Q: Which surface of the target, the phosphotransferase system IIA component from Vibrio, does this antibody Fv cover?

Target: MVIQFKSGKIILTPHEVVVRLGDTNFATLQADADMITLMTNGANIMIANGSGSKWSIKLDDETQLQTIAQTLGCDVL

Starting design: VH: QVQLVQSGAEVKKPGASVKVSCKASGYNINNSNVHWVRQAPGQGLEWMGYIFPHLGNTKYNEKFRGKATMTSDTSASTAYMELSSLRSDDTAVYYCARGSHGKFSFAYWGQGTTVTVSS VL: DIVMTQSPSTLSASVGDRVTITCKASQDINNYLAWYQQKPGKAPKLLISDATTLQSGVPSRFSGSGSGTEFTLTISSLQPDDFATYFCQQYESDVSTFGQGTKLEIK

Structure prediction before any mutation:
Amino acid sequence: MVIQFKSGKIILTPHEVVVRLGDTNFATLQADADMITLMTNGANIMIANGSGSKWSIKLDDETQLQTIAQTLGCDVL
Amino acid sequence: QVQLVQSGAEVKKPGASVKVSCKASGYNINNSNVHWVRQAPGQGLEWMGYIFPHLGNTKYNEKFRGKATMTSDTSASTAYMELSSLRSDDTAVYYCARGSHGKFSFAYWGQGTTVTVSS
Amino acid sequence: DIVMTQSPSTLSASVGDRVTITCKASQDINNYLAWYQQKPGKAPKLLISDATTLQSGVPSRFSGSGSGTEFTLTISSLQPDDFATYFCQQYESDVSTFGQGTKLEIK
């Protein structure tokens, strides 16, 4: 599944997320689904806290966040 | 403390329908997919599909599309699966289940609901 | 759909035996495989996820191995509580499938 958002695109499988930033894919972020934390309540932030990398990205809206939760099987905080 | 408690056994005639419930406790039902798994007598397990209650979105195993309809009532913390146009080969135990965070292996199961379809 | 084939279908063993159950996938499923134990009249219980990860509260005599297309569940020293039916599940694809089951019986 691919989610287009203001900062680029989010590529989802049941097992991982890949974020490609900008129109030219100038940066790529990756994390396994079980390393993802999703925060709602106006923040709409996806946080990855893996053993080798830690990153966060702001989503455009709650619908994008909930679609990620559904696709990865992640809890929402 | 996560629990999934299902509705009781049902006996139905061919052509009827049945609606099985799965009441969730110990977590917010909006936050996780609810899966349905069937087991015919003496047989293995078959994944039927899931509902994501927050969005109301469903994914069905194509084998059960048109047979099963998955819904939820988030205010009652309950997921439902309705089986239509029942046949004798729909006789089975039906489970609801959910995964742990970021996993589609099923860490939590309801106790199962036996549906018997007989003339 | 990804077909999961378990072997053997039935296994007779004695308390204290080492037993091995195999699950083969019709295509590469990486490590996205779970093992379940089911006793008569009860829901399945998750034993192992991601081919090798033992679930909390599961005895250490259970272990999983394999990747790709061939996977093994091993019980190192069989206990009376272990007589049950065992299922593998693949969750690599969005259509999850189970093996047909292996019934472990007392000899």

A: It covers the helix running through Q66 to L72, the loop from G73 to V76, and patches at P14/H15 and D34/I36. All structures and outcomes here come from computation, not experiment. Binder residues are marked HC or LC for heavy or light chain and numbered sequentially along each; unmarked residues are the target's.

Q: Tell me what HC F104R does to predicted affinity.

A: It lowers it, so the start remains the working design. HC F104 rests against P14, T71, L72 and G73, whereas the arginine variant cannot be placed reliably. A charge probably suits this largely nonpolar patch poorly.

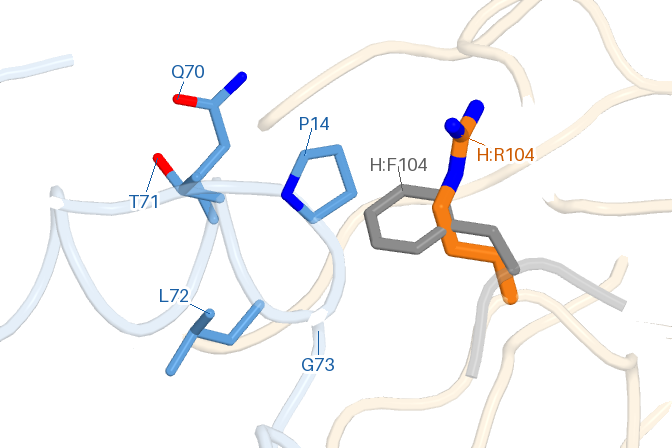
HC F104R, with the old side chain gray, the new one orange, and target P14, T71, L72 and G73 blue. In every panel, a dashed line is a polar contact in that particular model; the text follows the consensus of the predictions, so the two can differ.

Q: Does HC H101V reduce the binder's hold on the target?

A: Yes, the predicted hold is greatly reduced. The histidine lies against D34, C74 and D75 and hydrogen-bonds to the backbones of I36 and D75. The variant's pose is uncertain, but a valine side chain cannot form such bonds.

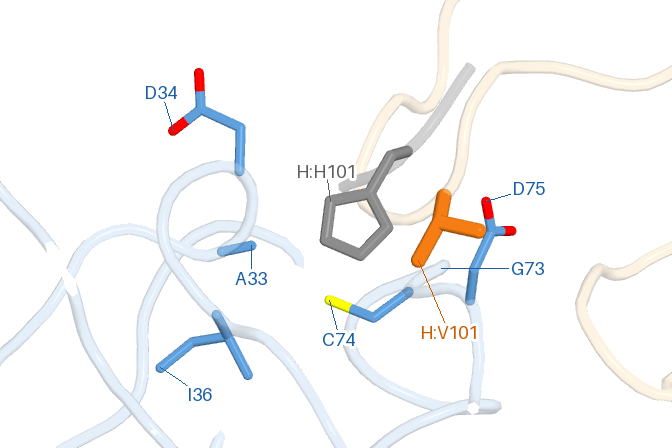
HC H101V overlaid on the working design's pose, near target D34, I36, C74 and D75.

Q: Is the candidate with HC F52Q and HC H54Y predicted to be the better binder?

A: No, predicted comparable, and neither is kept. HC F52 touches Q66, A69 and Q70; glutamine retains the Q70 contact and hydrogen-bonds to Q66. The tyrosine touches Q66 as histidine does and adds a bond to E62, while HC S32 gains one to D75. These polar gains may merely offset lost aromatic packing.

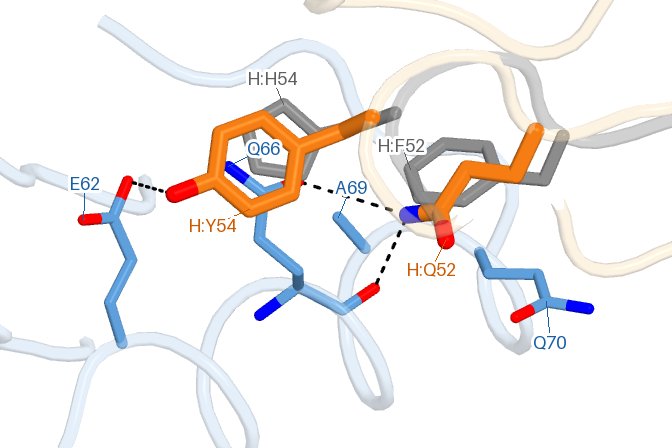
HC F52Q and HC H54Y with target E62, Q66, A69 and Q70.

Q: Do HC N33R and HC F52R together make a weaker binder?

A: Yes, predicted far weaker, with no dependable pose. HC N33 normally bonds to the Q70 backbone while HC F52 lies on the same helix. Two long, charged side chains may crowd it, though their effects cannot be separated.

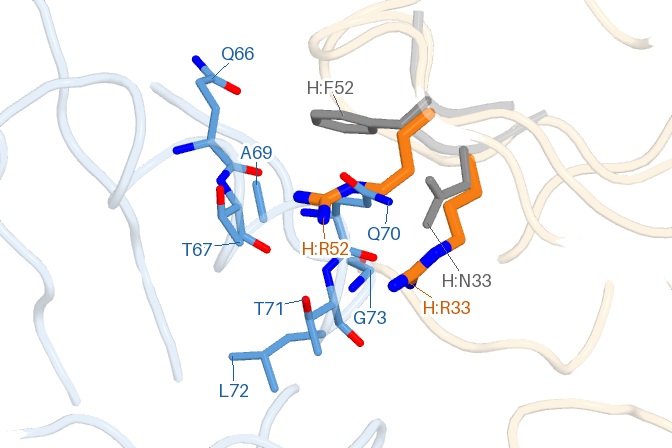
HC N33R and HC F52R overlaid on the working design's pose, near target Q66, A69 and Q70.

Q: Does the antibody bind better with LC D94E?

A: Yes, better in the prediction, and the substitution enters the working design. The aspartate has no lasting target contact, while the longer glutamate just grazes P14, and HC N57 gains packing against Q70. Such small changes do not clearly explain the gain.

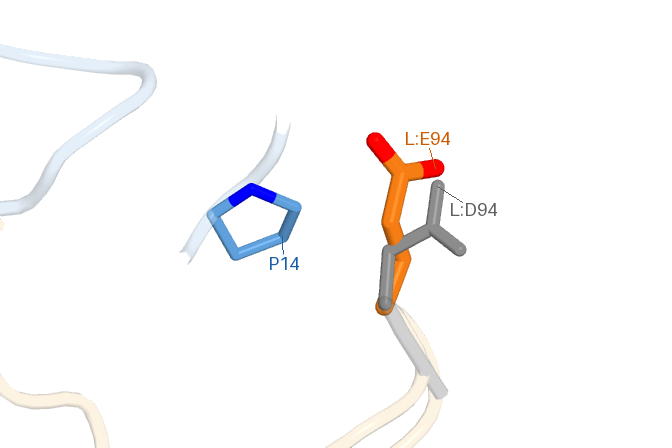
LC D94E beside target P14.

Q: What does HC Y50Q do to affinity?

A: It lowers predicted affinity. The tyrosine leans on Q70, whereas glutamine makes no persistent contact. The broad ring probably supplies a packing surface that a flexible amide cannot.

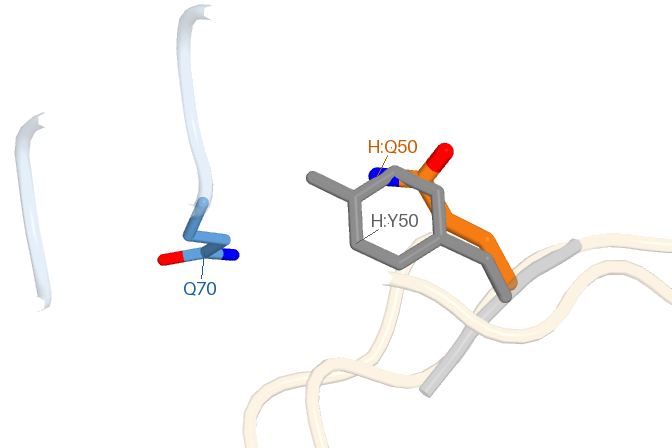
HC Y50Q beside target Q70.

Q: Does HC N31L loosen the hold on the target?

A: Yes, the modelled hold is much looser. The asparagine touches V76 and hydrogen-bonds to its backbone; the variant has no trustworthy pose. Leucine is of similar size but nonpolar, suggesting that the amide matters here.

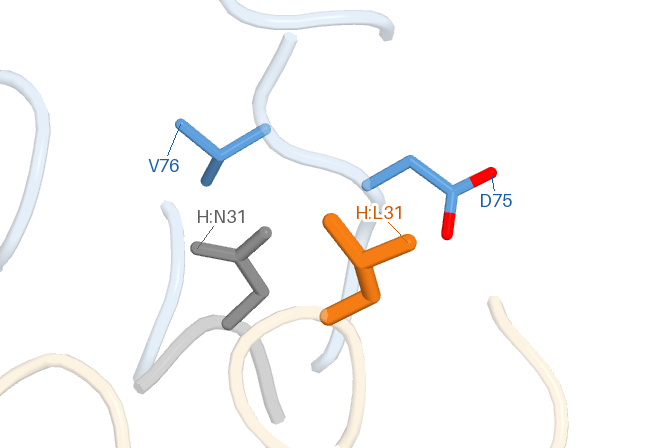
HC N31L with target D75 and V76.

Q: Is the HC F104L candidate predicted to be the better binder?

A: No, predicted far worse, and its placement is unresolved. Leucine remains hydrophobic, so covering P14 and T71 through G73 appears to require phenylalanine's flat shape or reach as well.

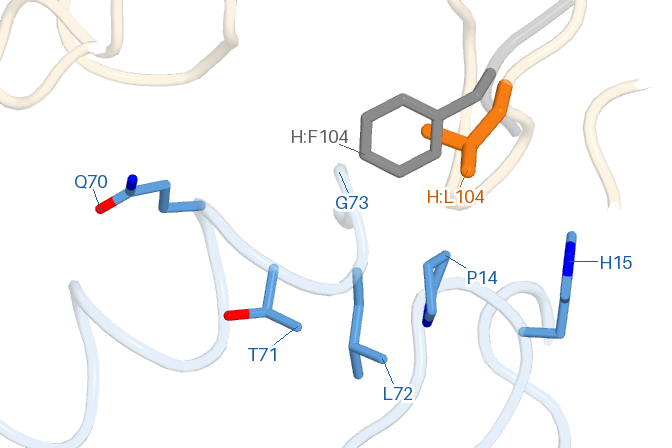
HC F104L with target P14, H15, T71, L72 and G73.

Q: Does HC F104Y make this a weaker binder?

A: Yes, computed to be much weaker. Tyrosine only adds a hydroxyl to the ring, yet no reliable pose emerges. The patch around P14 and L72 may offer that group neither room nor a hydrogen-bond partner.

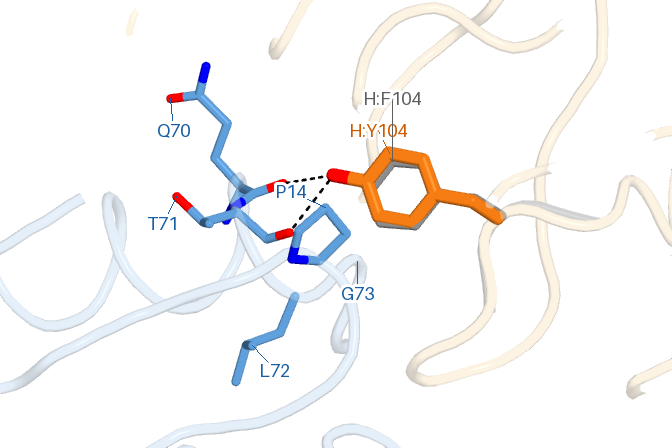
HC F104Y with target P14, T71, L72 and G73.

Q: Does the antibody bind better with HC H101N?

A: No, it is expected to bind far worse, and the new contacts are unclear. Asparagine can hydrogen-bond, but it may be too short to bridge the I36 and D75 backbones, and it lacks histidine's ring for packing.

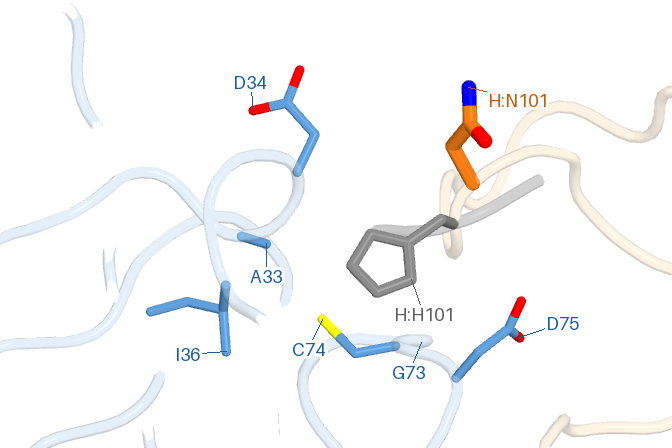
HC H101N overlaid on the working design's pose, near target D34, I36, C74 and D75.

Q: Tell me how HC N33D affects affinity.

A: It sharply lowers predicted affinity and leaves the pose in doubt. Asparagine probably donates its hydrogen bond to the Q70 backbone carbonyl. Aspartate has nearly the same shape but would face that oxygen with a negative charge and no donor.

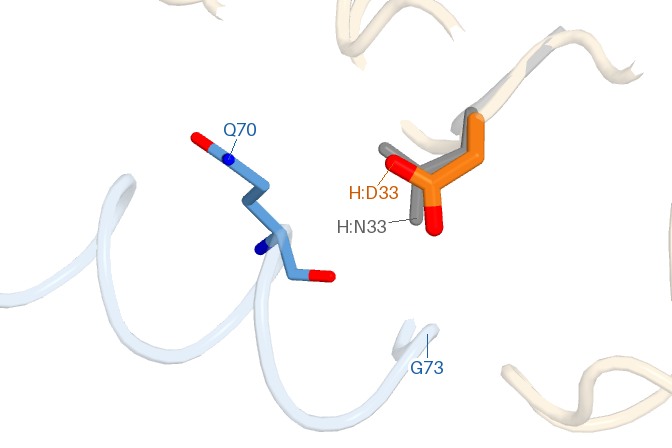
HC N33D overlaid on the working design's pose, near target Q70 and G73.

Q: Do HC F52N and HC G102W reduce the hold?

A: Yes, the predicted hold drops steeply, with no settled pose. One removes the ring on the Q66 to Q70 stretch; the other enlarges a glycine whose backbone bonds to that of G73. Tryptophan could obstruct so close an approach, but either substitution may be responsible.

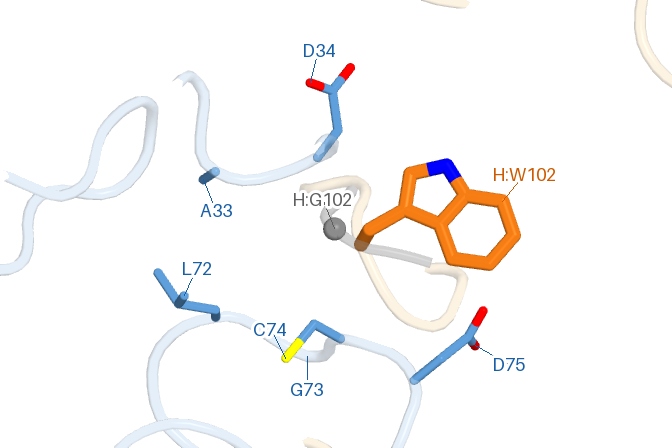
HC G102W with target D34, L72, G73 and C74.

Q: Is the HC H54S candidate predicted to be the better binder?

A: Yes, predicted far better, and it becomes the working design. Histidine only rests against Q66, while serine keeps that contact and adds a hydrogen bond. Elsewhere, HC H101 gains a bond to D75 and HC N31 loses its bond to the V76 backbone. A small hydroxyl side chain may fit more comfortably against the helix.

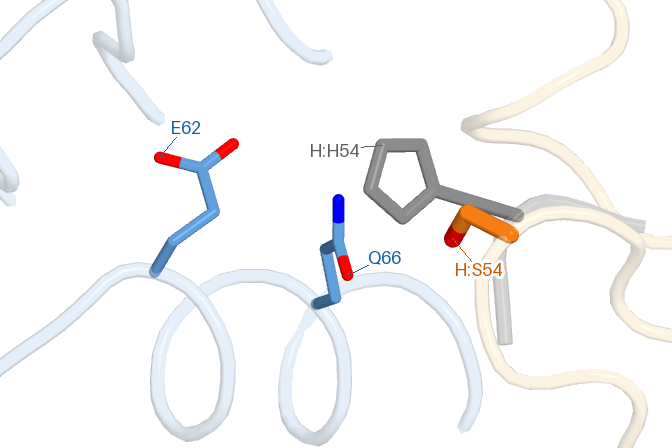
HC H54S with target E62 and Q66.

Q: Do HC F52L and HC L55I weaken binding?

A: Yes, predicted binding is far weaker. Both original residues touch Q66, with HC F52 also covering A69 and Q70; the variant cannot be positioned with confidence. Both replacements are hydrophobic, so shape probably matters at one or both sites.

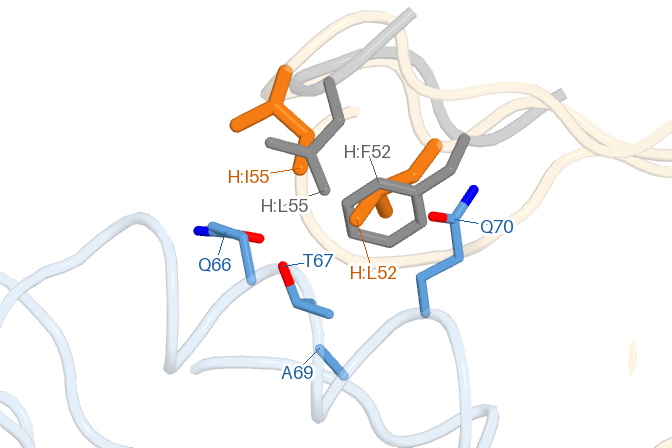
HC F52L and HC L55I with target Q66, T67, A69 and Q70.

Q: Does the antibody bind better with HC S100T?

A: No, about the same in the model, so serine stays. Serine only brushes G73, whereas threonine hydrogen-bonds to D75, as the HC H101 backbone now does too. However, HC R98 loses its salt bridge to D75, so the changes may cancel.

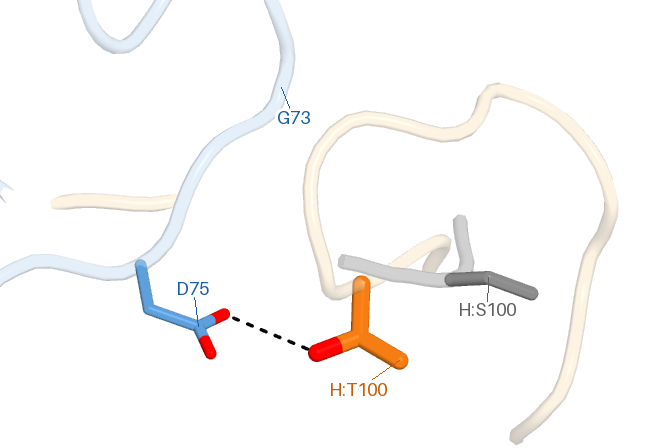
HC S100T with target G73 and D75.

Q: What do HC F52L and HC S54N do to affinity?

A: They lower predicted affinity greatly, and no clear pose results. The pair replaces both the ring on the helix and the serine bonded to Q66. HC F52L has now appeared in two poor candidates, which casts suspicion on it without isolating it.

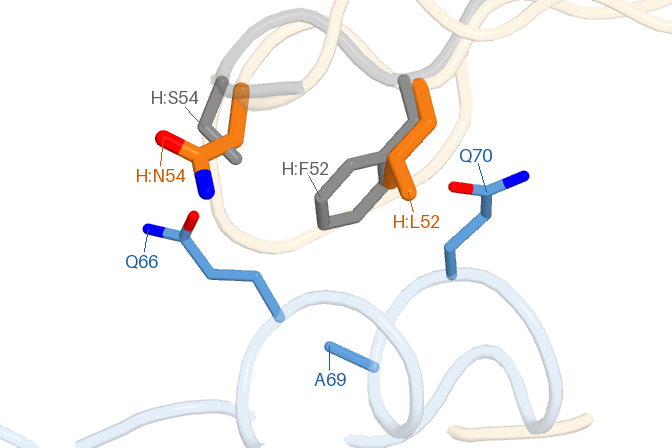
HC F52L and HC S54N overlaid on the working design's pose, near target Q66, A69 and Q70.

Q: Do HC I29F and HC N30G reduce the hold?

A: No, the predicted hold becomes firmer, and both are kept. Neither position steadily touches the target before or after, but neighbouring HC N28 gains a hydrogen bond to the V76 backbone. Together they may reshape CDR-H1, though neither can be credited alone.

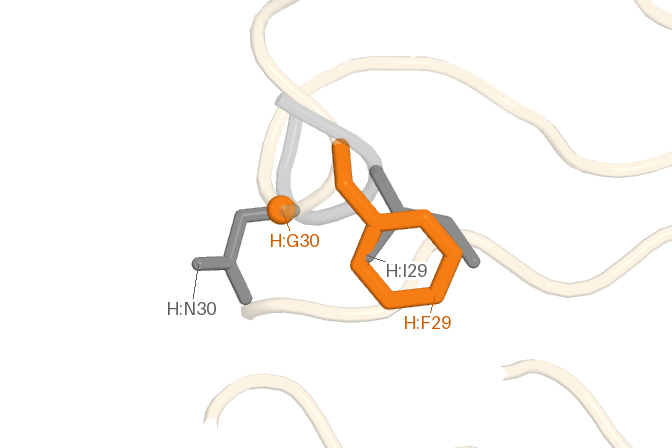
HC I29F and HC N30G, with no target residue close enough to be drawn.

Q: Which design comes out best overall?

A: The one carrying LC D94E, HC H54S, HC I29F and HC N30G. It is predicted to bind far better than the start, and its interface is confidently modelled.

Its sequence is: VH: QVQLVQSGAEVKKPGASVKVSCKASGYNFGNSNVHWVRQAPGQGLEWMGYIFPSLGNTKYNEKFRGKATMTSDTSASTAYMELSSLRSDDTAVYYCARGSHGKFSFAYWGQGTTVTVSS VL: DIVMTQSPSTLSASVGDRVTITCKASQDINNYLAWYQQKPGKAPKLLISDATTLQSGVPSRFSGSGSGTEFTLTISSLQPDDFATYFCQQYESEVSTFGQGTKLEIK

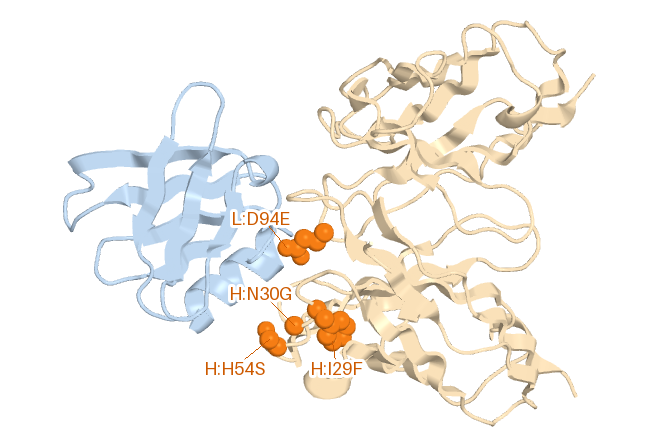
The whole final complex, target pale blue and binder pale orange, with side chains that differ from the start as orange spheres.

Q: What does this target want from a binder?

A: In CDR-H3, the predictions favor phenylalanine at HC 104 for the patch around P14 and L72, and histidine at HC 101 for bonding to the target backbone. HC G102 lies against G73, while the positive HC R98 and HC K103 pair with D75 and D34.

Along the helix, they favor an amide donor at HC 33, a small hydroxyl at HC 54 and aromatic rings at HC 50 and HC 52, although HC F52Q is tolerated alongside HC H54Y. Near V76, they favor asparagine at HC 31, with HC F29 and HC G30 together in the same loop. The light chain meets H15 through LC Y32 and LC E92, and glutamate is preferred to aspartate at LC 94.

They argue against charge at HC 33 or HC 104, and against assuming that a similar side chain will serve: even an added hydroxyl at HC 104 carries a large predicted cost.